User: A phenylalanine in a loop of the target sits amid the residues this nanobody contacts. The target is the tRNA-intron lyase of Nosema bombycis.

Target sequence: MVSLKSYAESLGFFVSDGFKYGVDLLLYTDHPSKVHSKYALLLDRNQSFFEIVAIQRVCCSVNKRLIFVKENEGKYEFYWIRRSINLNKKWDE

Starting nanobody: QVQLQESGGGLVQAGGSLRLSCAASGSVVATGIHTWYRQAPGKQREWVATMDPFMITNYASSVEGRFTLSRDNAKNTVYLQMNSLKPEDTAVYYCNLRRFRRDYWGQGTQVTVSS

Here is the predicted structure of the unmutated complex.
Amino acid sequence: MVSLKSYAESLGFFVSDGFKYGVDLLLYTDHPSKVHSKYALLLDRNQSFFEIVAIQRVCCSVNKRLIFVKENEGKYEFYWIRRSINLNKKWDE
Amino acid sequence: QVQLQESGGGLVQAGGSLRLSCAASGSVVATGIHTWYRQAPGKQREWVATMDPFMITNYASSVEGRFTLSRDNAKNTVYLQMNSLKPEDTAVYYCNLRRFRRDYWGQGTQVTVSS
């Protein structure tokens, strides 16, 4: 199984750890010295709803998209968690 | 080994439009970060626009609202649609593909916008 970091790098992203934001990885579309990270990747570990909401609030405050990552049969699935008027209906986008 | 070829540049009057193409050898268009840069004479290369693997596009403020990235997977080609062109858009435009921690560059295509 390819690590999430290695997989993100294979897609072209620059990658750093996301510990400061309570996530696994930060993804950059260019060198981190030139741009802010755009995505925060959180690997599915059966986090509670409240934990995910707290992480989402932090990501929004710093203009990062929170991507929830599921590992399924050796493949990664990516889910953009969006803030909306109806958060539950947008969870899987 | 990936080869990129830009095309679609040329001379156009201010207010006009051009569509630049960045064609890649092989089937790499869907799995990398595609970036357009431009460089005017005597200036440093400047970032223009990026399309990432999640299909999210970002644009430099100087071109936002006028330029649009798109992709045609069947042709393995990324396009930069440039509308409402201004003389300050005059530059050599380069496409870049980043994947597997490597950068691939095209040779560039000249865009000249006359007033």

How do they meet?

Model: That phenylalanine is target F13, touched by binder I33 in CDR1 and D52, P53 and F54 in CDR2. CDR2 also reaches target K38, Y39, R65 and F78, while CDR3 lies along E9, S10, G12 and F14. Numbering runs sequentially along each chain, not by an antibody scheme. Every structure and binding effect here comes from computation, not experiment.

User: Binder G32 grazes target L11, while R98 hydrogen-bonds to the target's G12 backbone and rests against G12 and F14. Does the G32Y variant with R98K, written G32->Y + R98->K, hold on as well as before?

Model: No, its predicted hold is far weaker. The nanobody adopts a different pose, and neither new residue keeps a steady contact. Tyrosine may crowd the interface, or lysine may fail to replace arginine's broad hydrogen-bonding tip; the pair doesn't tell us which.

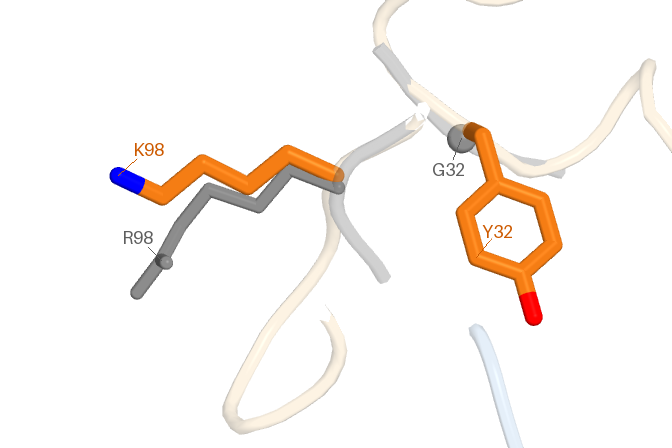
G32->Y + R98->K, with the old binder laid onto the new pose and no target residue near enough to draw; close-ups show old side chains gray, new ones orange and target residues blue. The close-ups each come from a single predicted structure, whose polar contacts are dashed; the text goes by what most predictions agree on, which may be fewer bonds.

User: Binder I56 leans on target K38 and R65. What happens to binding with I56->Q?

Model: Predicted binding increases, and this design becomes the incumbent, the best so far. Q56 lies against R65 and hydrogen-bonds to it. A polar amide probably suits this charged patch better than a branched hydrocarbon.

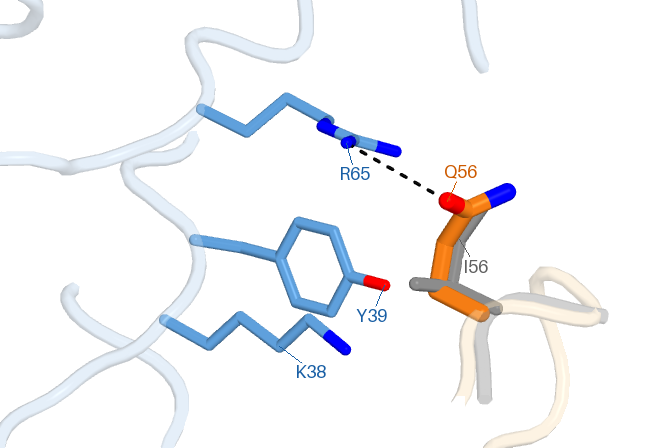
I56->Q with target K38, Y39 and R65.

User: Back to binder R98, on target G12 and F14. Evaluate R98->E: better binder, worse or equivalent?

Model: A far worse binder, by prediction, with no reliable pose. Glutamate is shorter, reverses the charge and cannot donate a hydrogen bond to the target's backbone, any of which could matter.

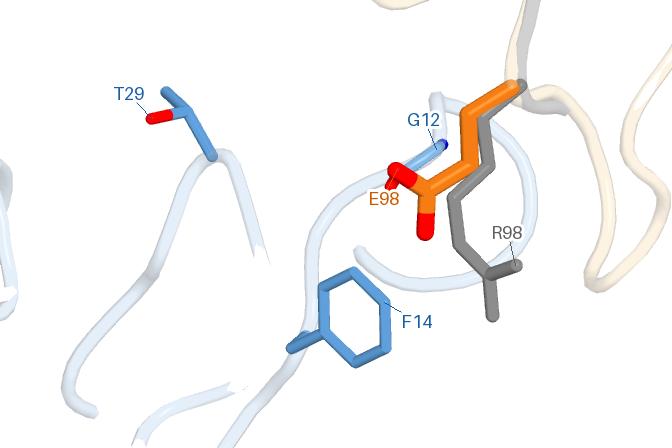
R98->E overlaid on the incumbent's pose, with target G12, F14 and T29.

User: Binder I33 nestles against target G12, F13 and T29, and R101 forms a salt bridge with target E9. Would I33->T + R101->S help or hurt?

Model: It is predicted to hurt badly, leaving the placement uncertain. Threonine offers less nonpolar surface and serine cannot form the salt bridge, but this design alone doesn't separate those losses.

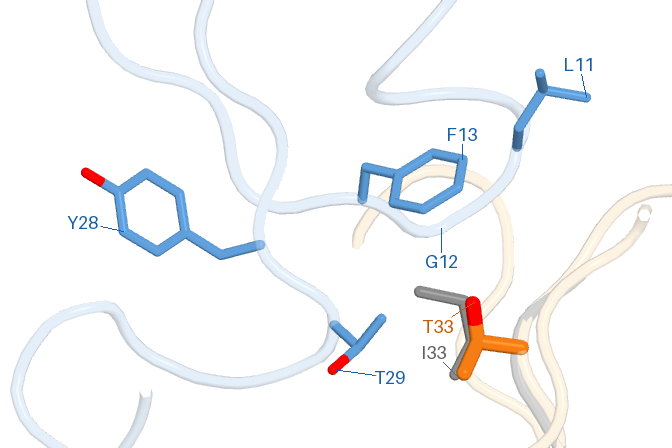
Position 33 of I33->T + R101->S, overlaid on the incumbent's pose, with target L11, G12, F13, Y28 and T29.

User: Binder R99 only skims the target from E9 through G12. Does R99->L reduce the hold?

Model: No, the modelled hold is about the same, so the incumbent stays. L99 settles against target L11, while binder F100 loses a backbone hydrogen bond to target E9. The gain and loss may cancel.

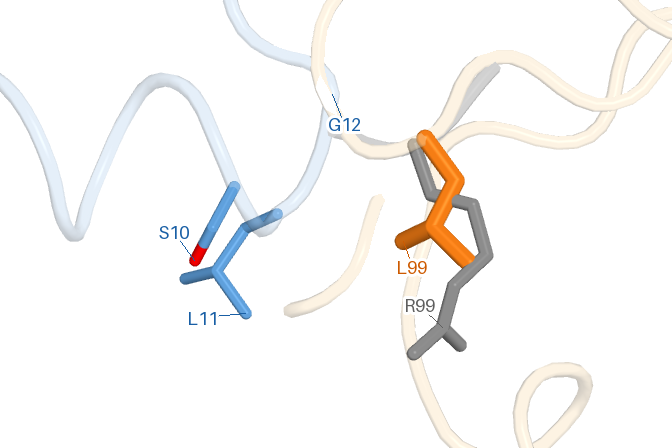
R99->L with target S10, L11 and G12.

User: Does I33->T alone, at that contact with target G12, F13 and T29, make a better binder?

Model: No, a far worse one in the prediction, with no dependable pose. This swap is therefore damaging even with R101 intact. Threonine is branched like isoleucine but smaller and polar, so the target's loop seems to need the fuller hydrophobic side chain.

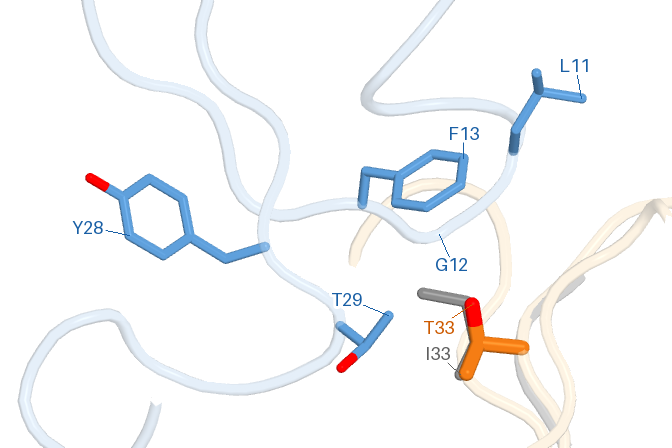
I33->T overlaid on the incumbent's pose, with target L11, G12, F13, Y28 and T29.

User: Binder Q56 hydrogen-bonds to target R65, and R101 lies against target E9. Does Q56->E + R101->N hold on as well as the incumbent?

Model: No, it is expected to hold less well. E56 makes a salt bridge with R65 and touches target K38, Y39 and W80, but N101 hardly reaches E9, and binder F100 loses its backbone bond to E9. The losses there may outweigh the new bridge, though neither swap is isolated.

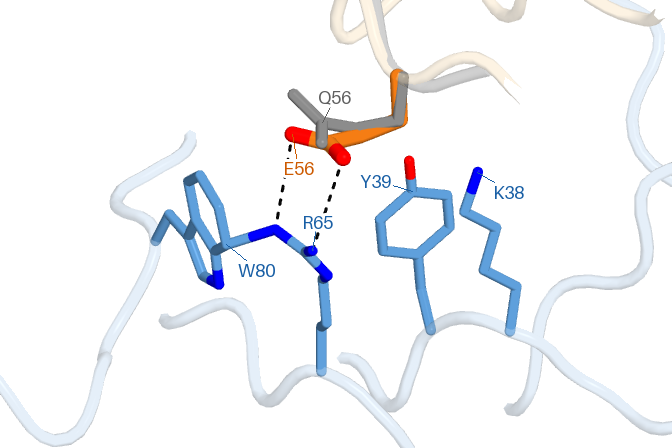
Position 56 of Q56->E + R101->N, with target K38, Y39, R65 and W80.

User: Suppose R98->L replaces the binder arginine that meets target G12 and F14. What happens to binding?

Model: Predicted binding drops sharply, and no trustworthy pose emerges. Leucine might seem a good partner for F14, but hydrophobic surface apparently isn't enough. Like glutamate, it lacks arginine's reach, positive charge and hydrogen-bond donors.

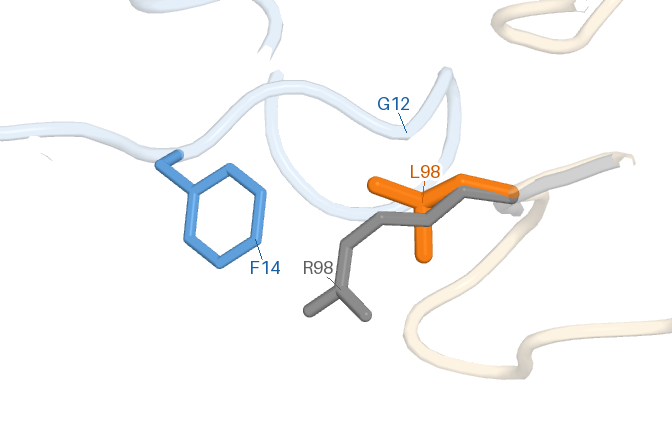
R98->L overlaid on the incumbent's pose, with target G12 and F14.

User: Binder P53 sits against target L11 and F13. Is P53->A better, worse or equivalent?

Model: Better, as computed, and it becomes the incumbent, keeping Q56. A53 touches the same residues, and binder F100 loses its backbone bond to target S10, so the contacts don't explain the gain. Removing proline's ring may let CDR2 settle more comfortably.

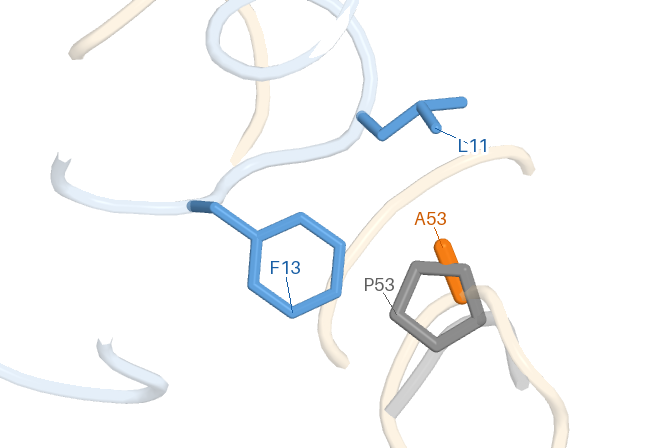
P53->A with target L11 and F13.

User: Binder R99 now brushes target E9, S10 and G12. Would R99->W help or hurt?

Model: It hurts predicted binding. W99 only brushes S10 and G12. Binder F100 trades its backbone bond with E9 for one with S10, and Q56 loses a contact it has with target W80 in the incumbent. Where leucine is tolerated, the larger ring may shift the binder without adding useful contact.

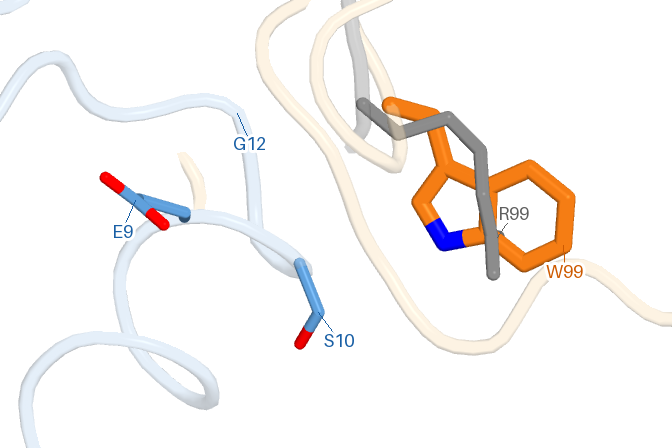
R99->W with target E9, S10 and G12.

User: Binder D52 touches target F13, hydrogen-bonds to Y39 and forms a salt bridge with K38. Does D52->H weaken the hold?

Model: Yes, the predicted hold is greatly reduced, and the pose becomes unreliable. Histidine lacks the negative charge that complements K38, and its ring probably fits poorly where the compact carboxylate meets Y39.

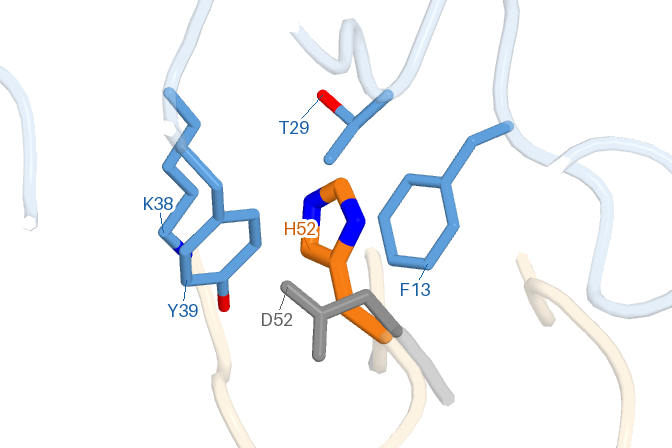
D52->H overlaid on the incumbent's pose, with target F13, T29, K38 and Y39.

User: Binder T31 lightly touches target S10 and L11. Does T31->N make a better binder?

Model: No, the prediction is essentially unchanged, and the incumbent stands. N31 makes the same glancing contacts, although binder Q56 loses touch with target W80. This peripheral position seems to accept either small polar residue.

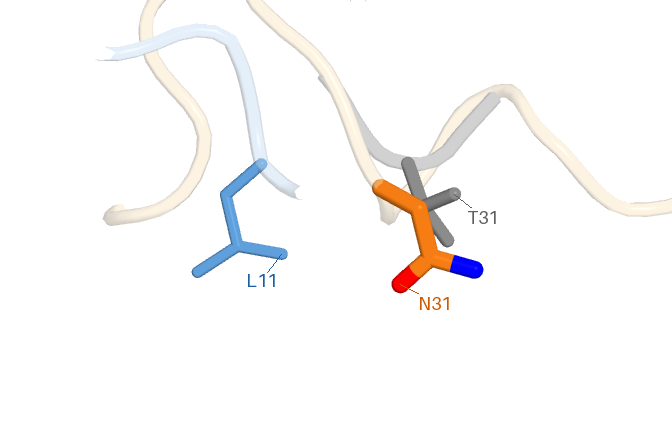
T31->N with target L11.

User: Binder G32 is just within reach of target L11, and D52 engages F13, K38 and Y39. Does G32->Y + D52->S hold on as well as before?

Model: No, it is predicted to hold far less well, with no settled pose. Serine cannot keep the salt bridge, and tyrosine adds bulk where there was no side chain. Either could be responsible.

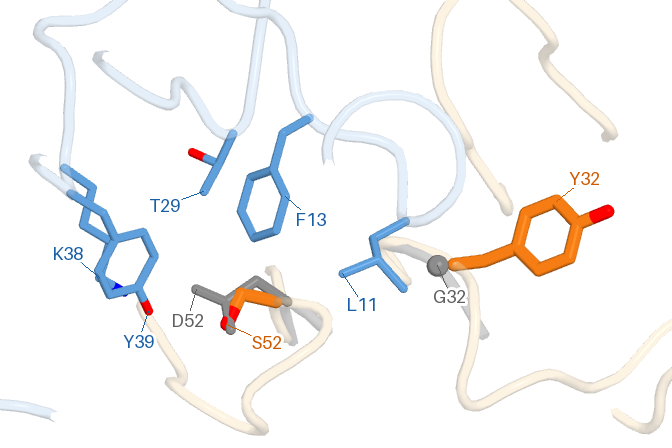
G32->Y + D52->S overlaid on the incumbent's pose, with target L11, F13, T29, K38 and Y39.

User: Binder Q56 bonds to target R65 and touches W80. Binder F100 rests on target S10 and makes a backbone hydrogen bond with E9. What does Q56->A + F100->N do to binding?

Model: Computed binding increases, making this the incumbent, with A53 retained. A56 only grazes K38, Y39 and R65, while N100 still rests on S10 and bonds backbone to backbone with both E9 and S10. Closer backbone pairing may help, but neither swap can be credited alone. The bond to R65 and the aromatic ring are evidently dispensable in this combination.

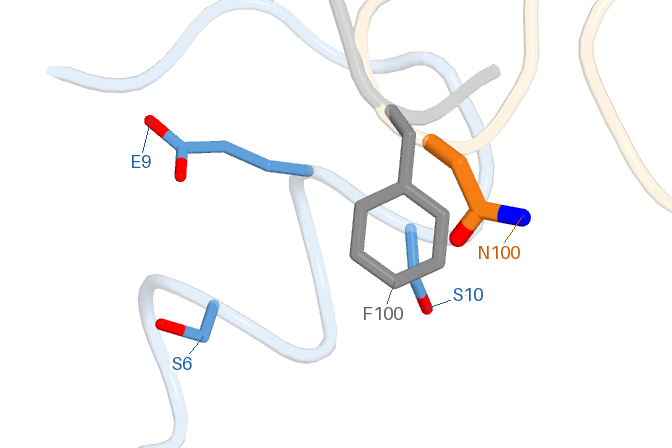
Position 100 of Q56->A + F100->N, with target S6, E9 and S10.

User: Binder T31 skims target S10 and L11, while I33 lies on G12, F13 and T29. How does T31->N + I33->S compare?

Model: It is a far worse predicted binder. N31 still skims the same residues, and S33 makes a backbone bond with L11 but loses isoleucine's contacts. The bridge from binder D52 to target K38 also goes, as does N100's bond to E9. Serine is the likelier cause, since T31->N alone is neutral in the previous incumbent and threonine at 33 is also damaging.

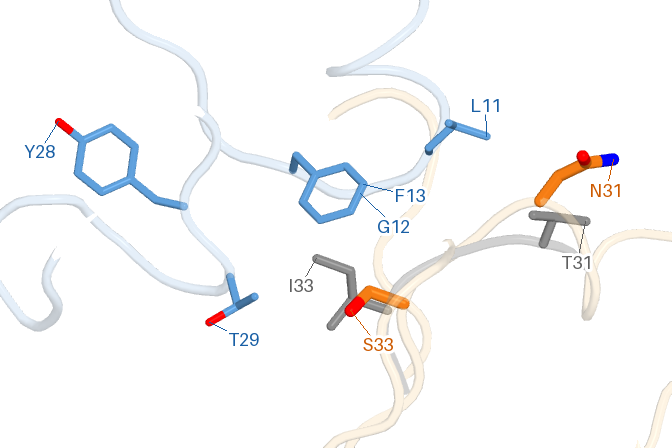
T31->N + I33->S with target L11, G12, F13, Y28 and T29.

User: Binder G32 borders target L11, and D52 contacts F13 and T29 besides bonding to K38 and Y39. Would G32->K + D52->G help or hurt?

Model: It hurts severely in the model, which finds no convincing pose. Glycine removes the carboxylate altogether, and lysine may be too large for position 32. Their shares of the damage are unknown.

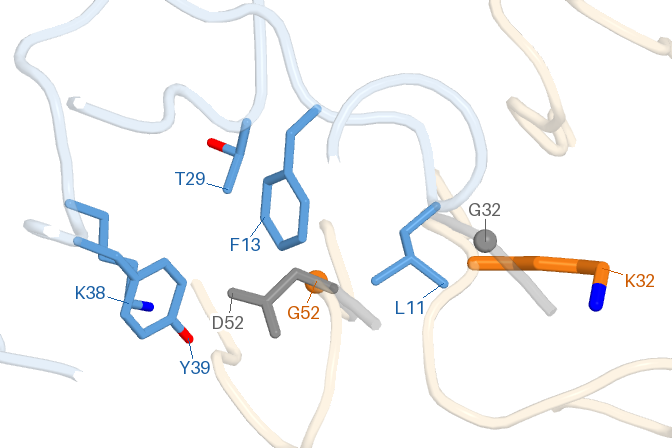
G32->K + D52->G overlaid on the incumbent's pose, with target L11, F13, T29, K38 and Y39.

User: Binder G32 makes only that faint contact with target L11. Does G32->L alone reduce the hold?

Model: Yes, the expected hold is far weaker, without a credible pose. So faint a contact doesn't explain this. Glycine may leave necessary room or permit a backbone shape that CDR1 needs, which would also fit the designs carrying tyrosine or lysine there.

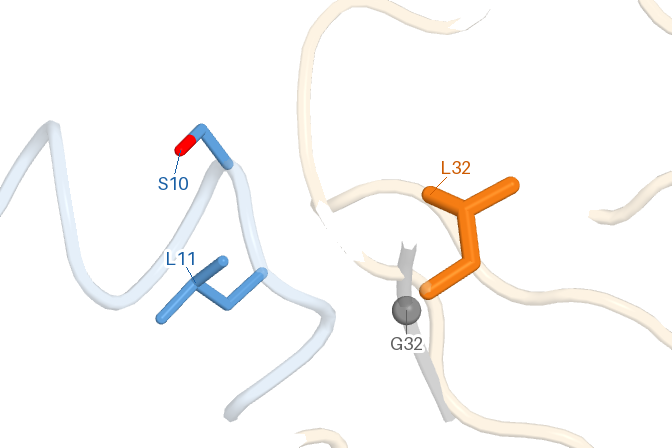
G32->L overlaid on the incumbent's pose, with target S10 and L11.

User: Which design is best overall?

Model: The one carrying P53->A + I56->A + F100->N, with position 56 reached by way of glutamine. It is predicted to bind far better than the start, with a confidently modelled interface.

Final sequence: QVQLQESGGGLVQAGGSLRLSCAASGSVVATGIHTWYRQAPGKQREWVATMDAFMATNYASSVEGRFTLSRDNAKNTVYLQMNSLKPEDTAVYYCNLRRNRRDYWGQGTQVTVSS

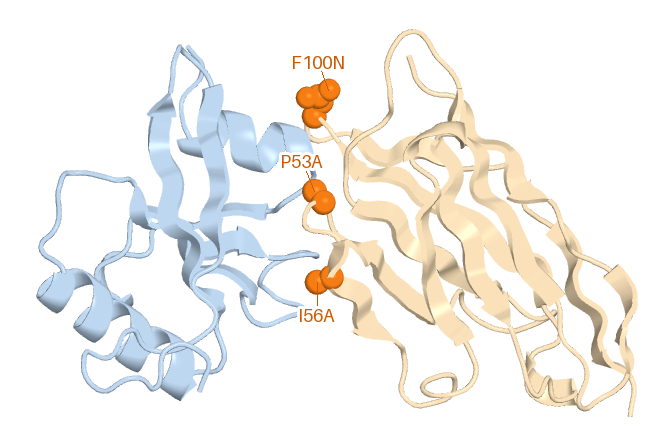
The whole final complex, with the target pale blue, the binder pale orange and side chains that differ from the start as orange spheres.

User: What does this target want from a binder?

Model: The predictions favor a hydrophobic cover for target F13 with charged partners around it. Binder I33 supplies nonpolar bulk against G12, F13 and T29, and D52 offers a compact acid to K38 and Y39. R98 lays a long, basic side chain along G12 and F14. Aromatic F54 meets F13, Y39 and F78, though no swap tests it.

At the target's helix, the favored design pairs N100's backbone with E9 and S10 and keeps R101's salt bridge to E9, although neither side chain is tested alone. Alanine is preferred to proline at binder position 53, and position 56 can be small, at least alongside N100. Positions 31 and 99 tolerate some change.

The predictions argue against replacing binder G32 with something bulky, putting small polar residues at 33, giving up D52 or R98, or placing tryptophan at 99.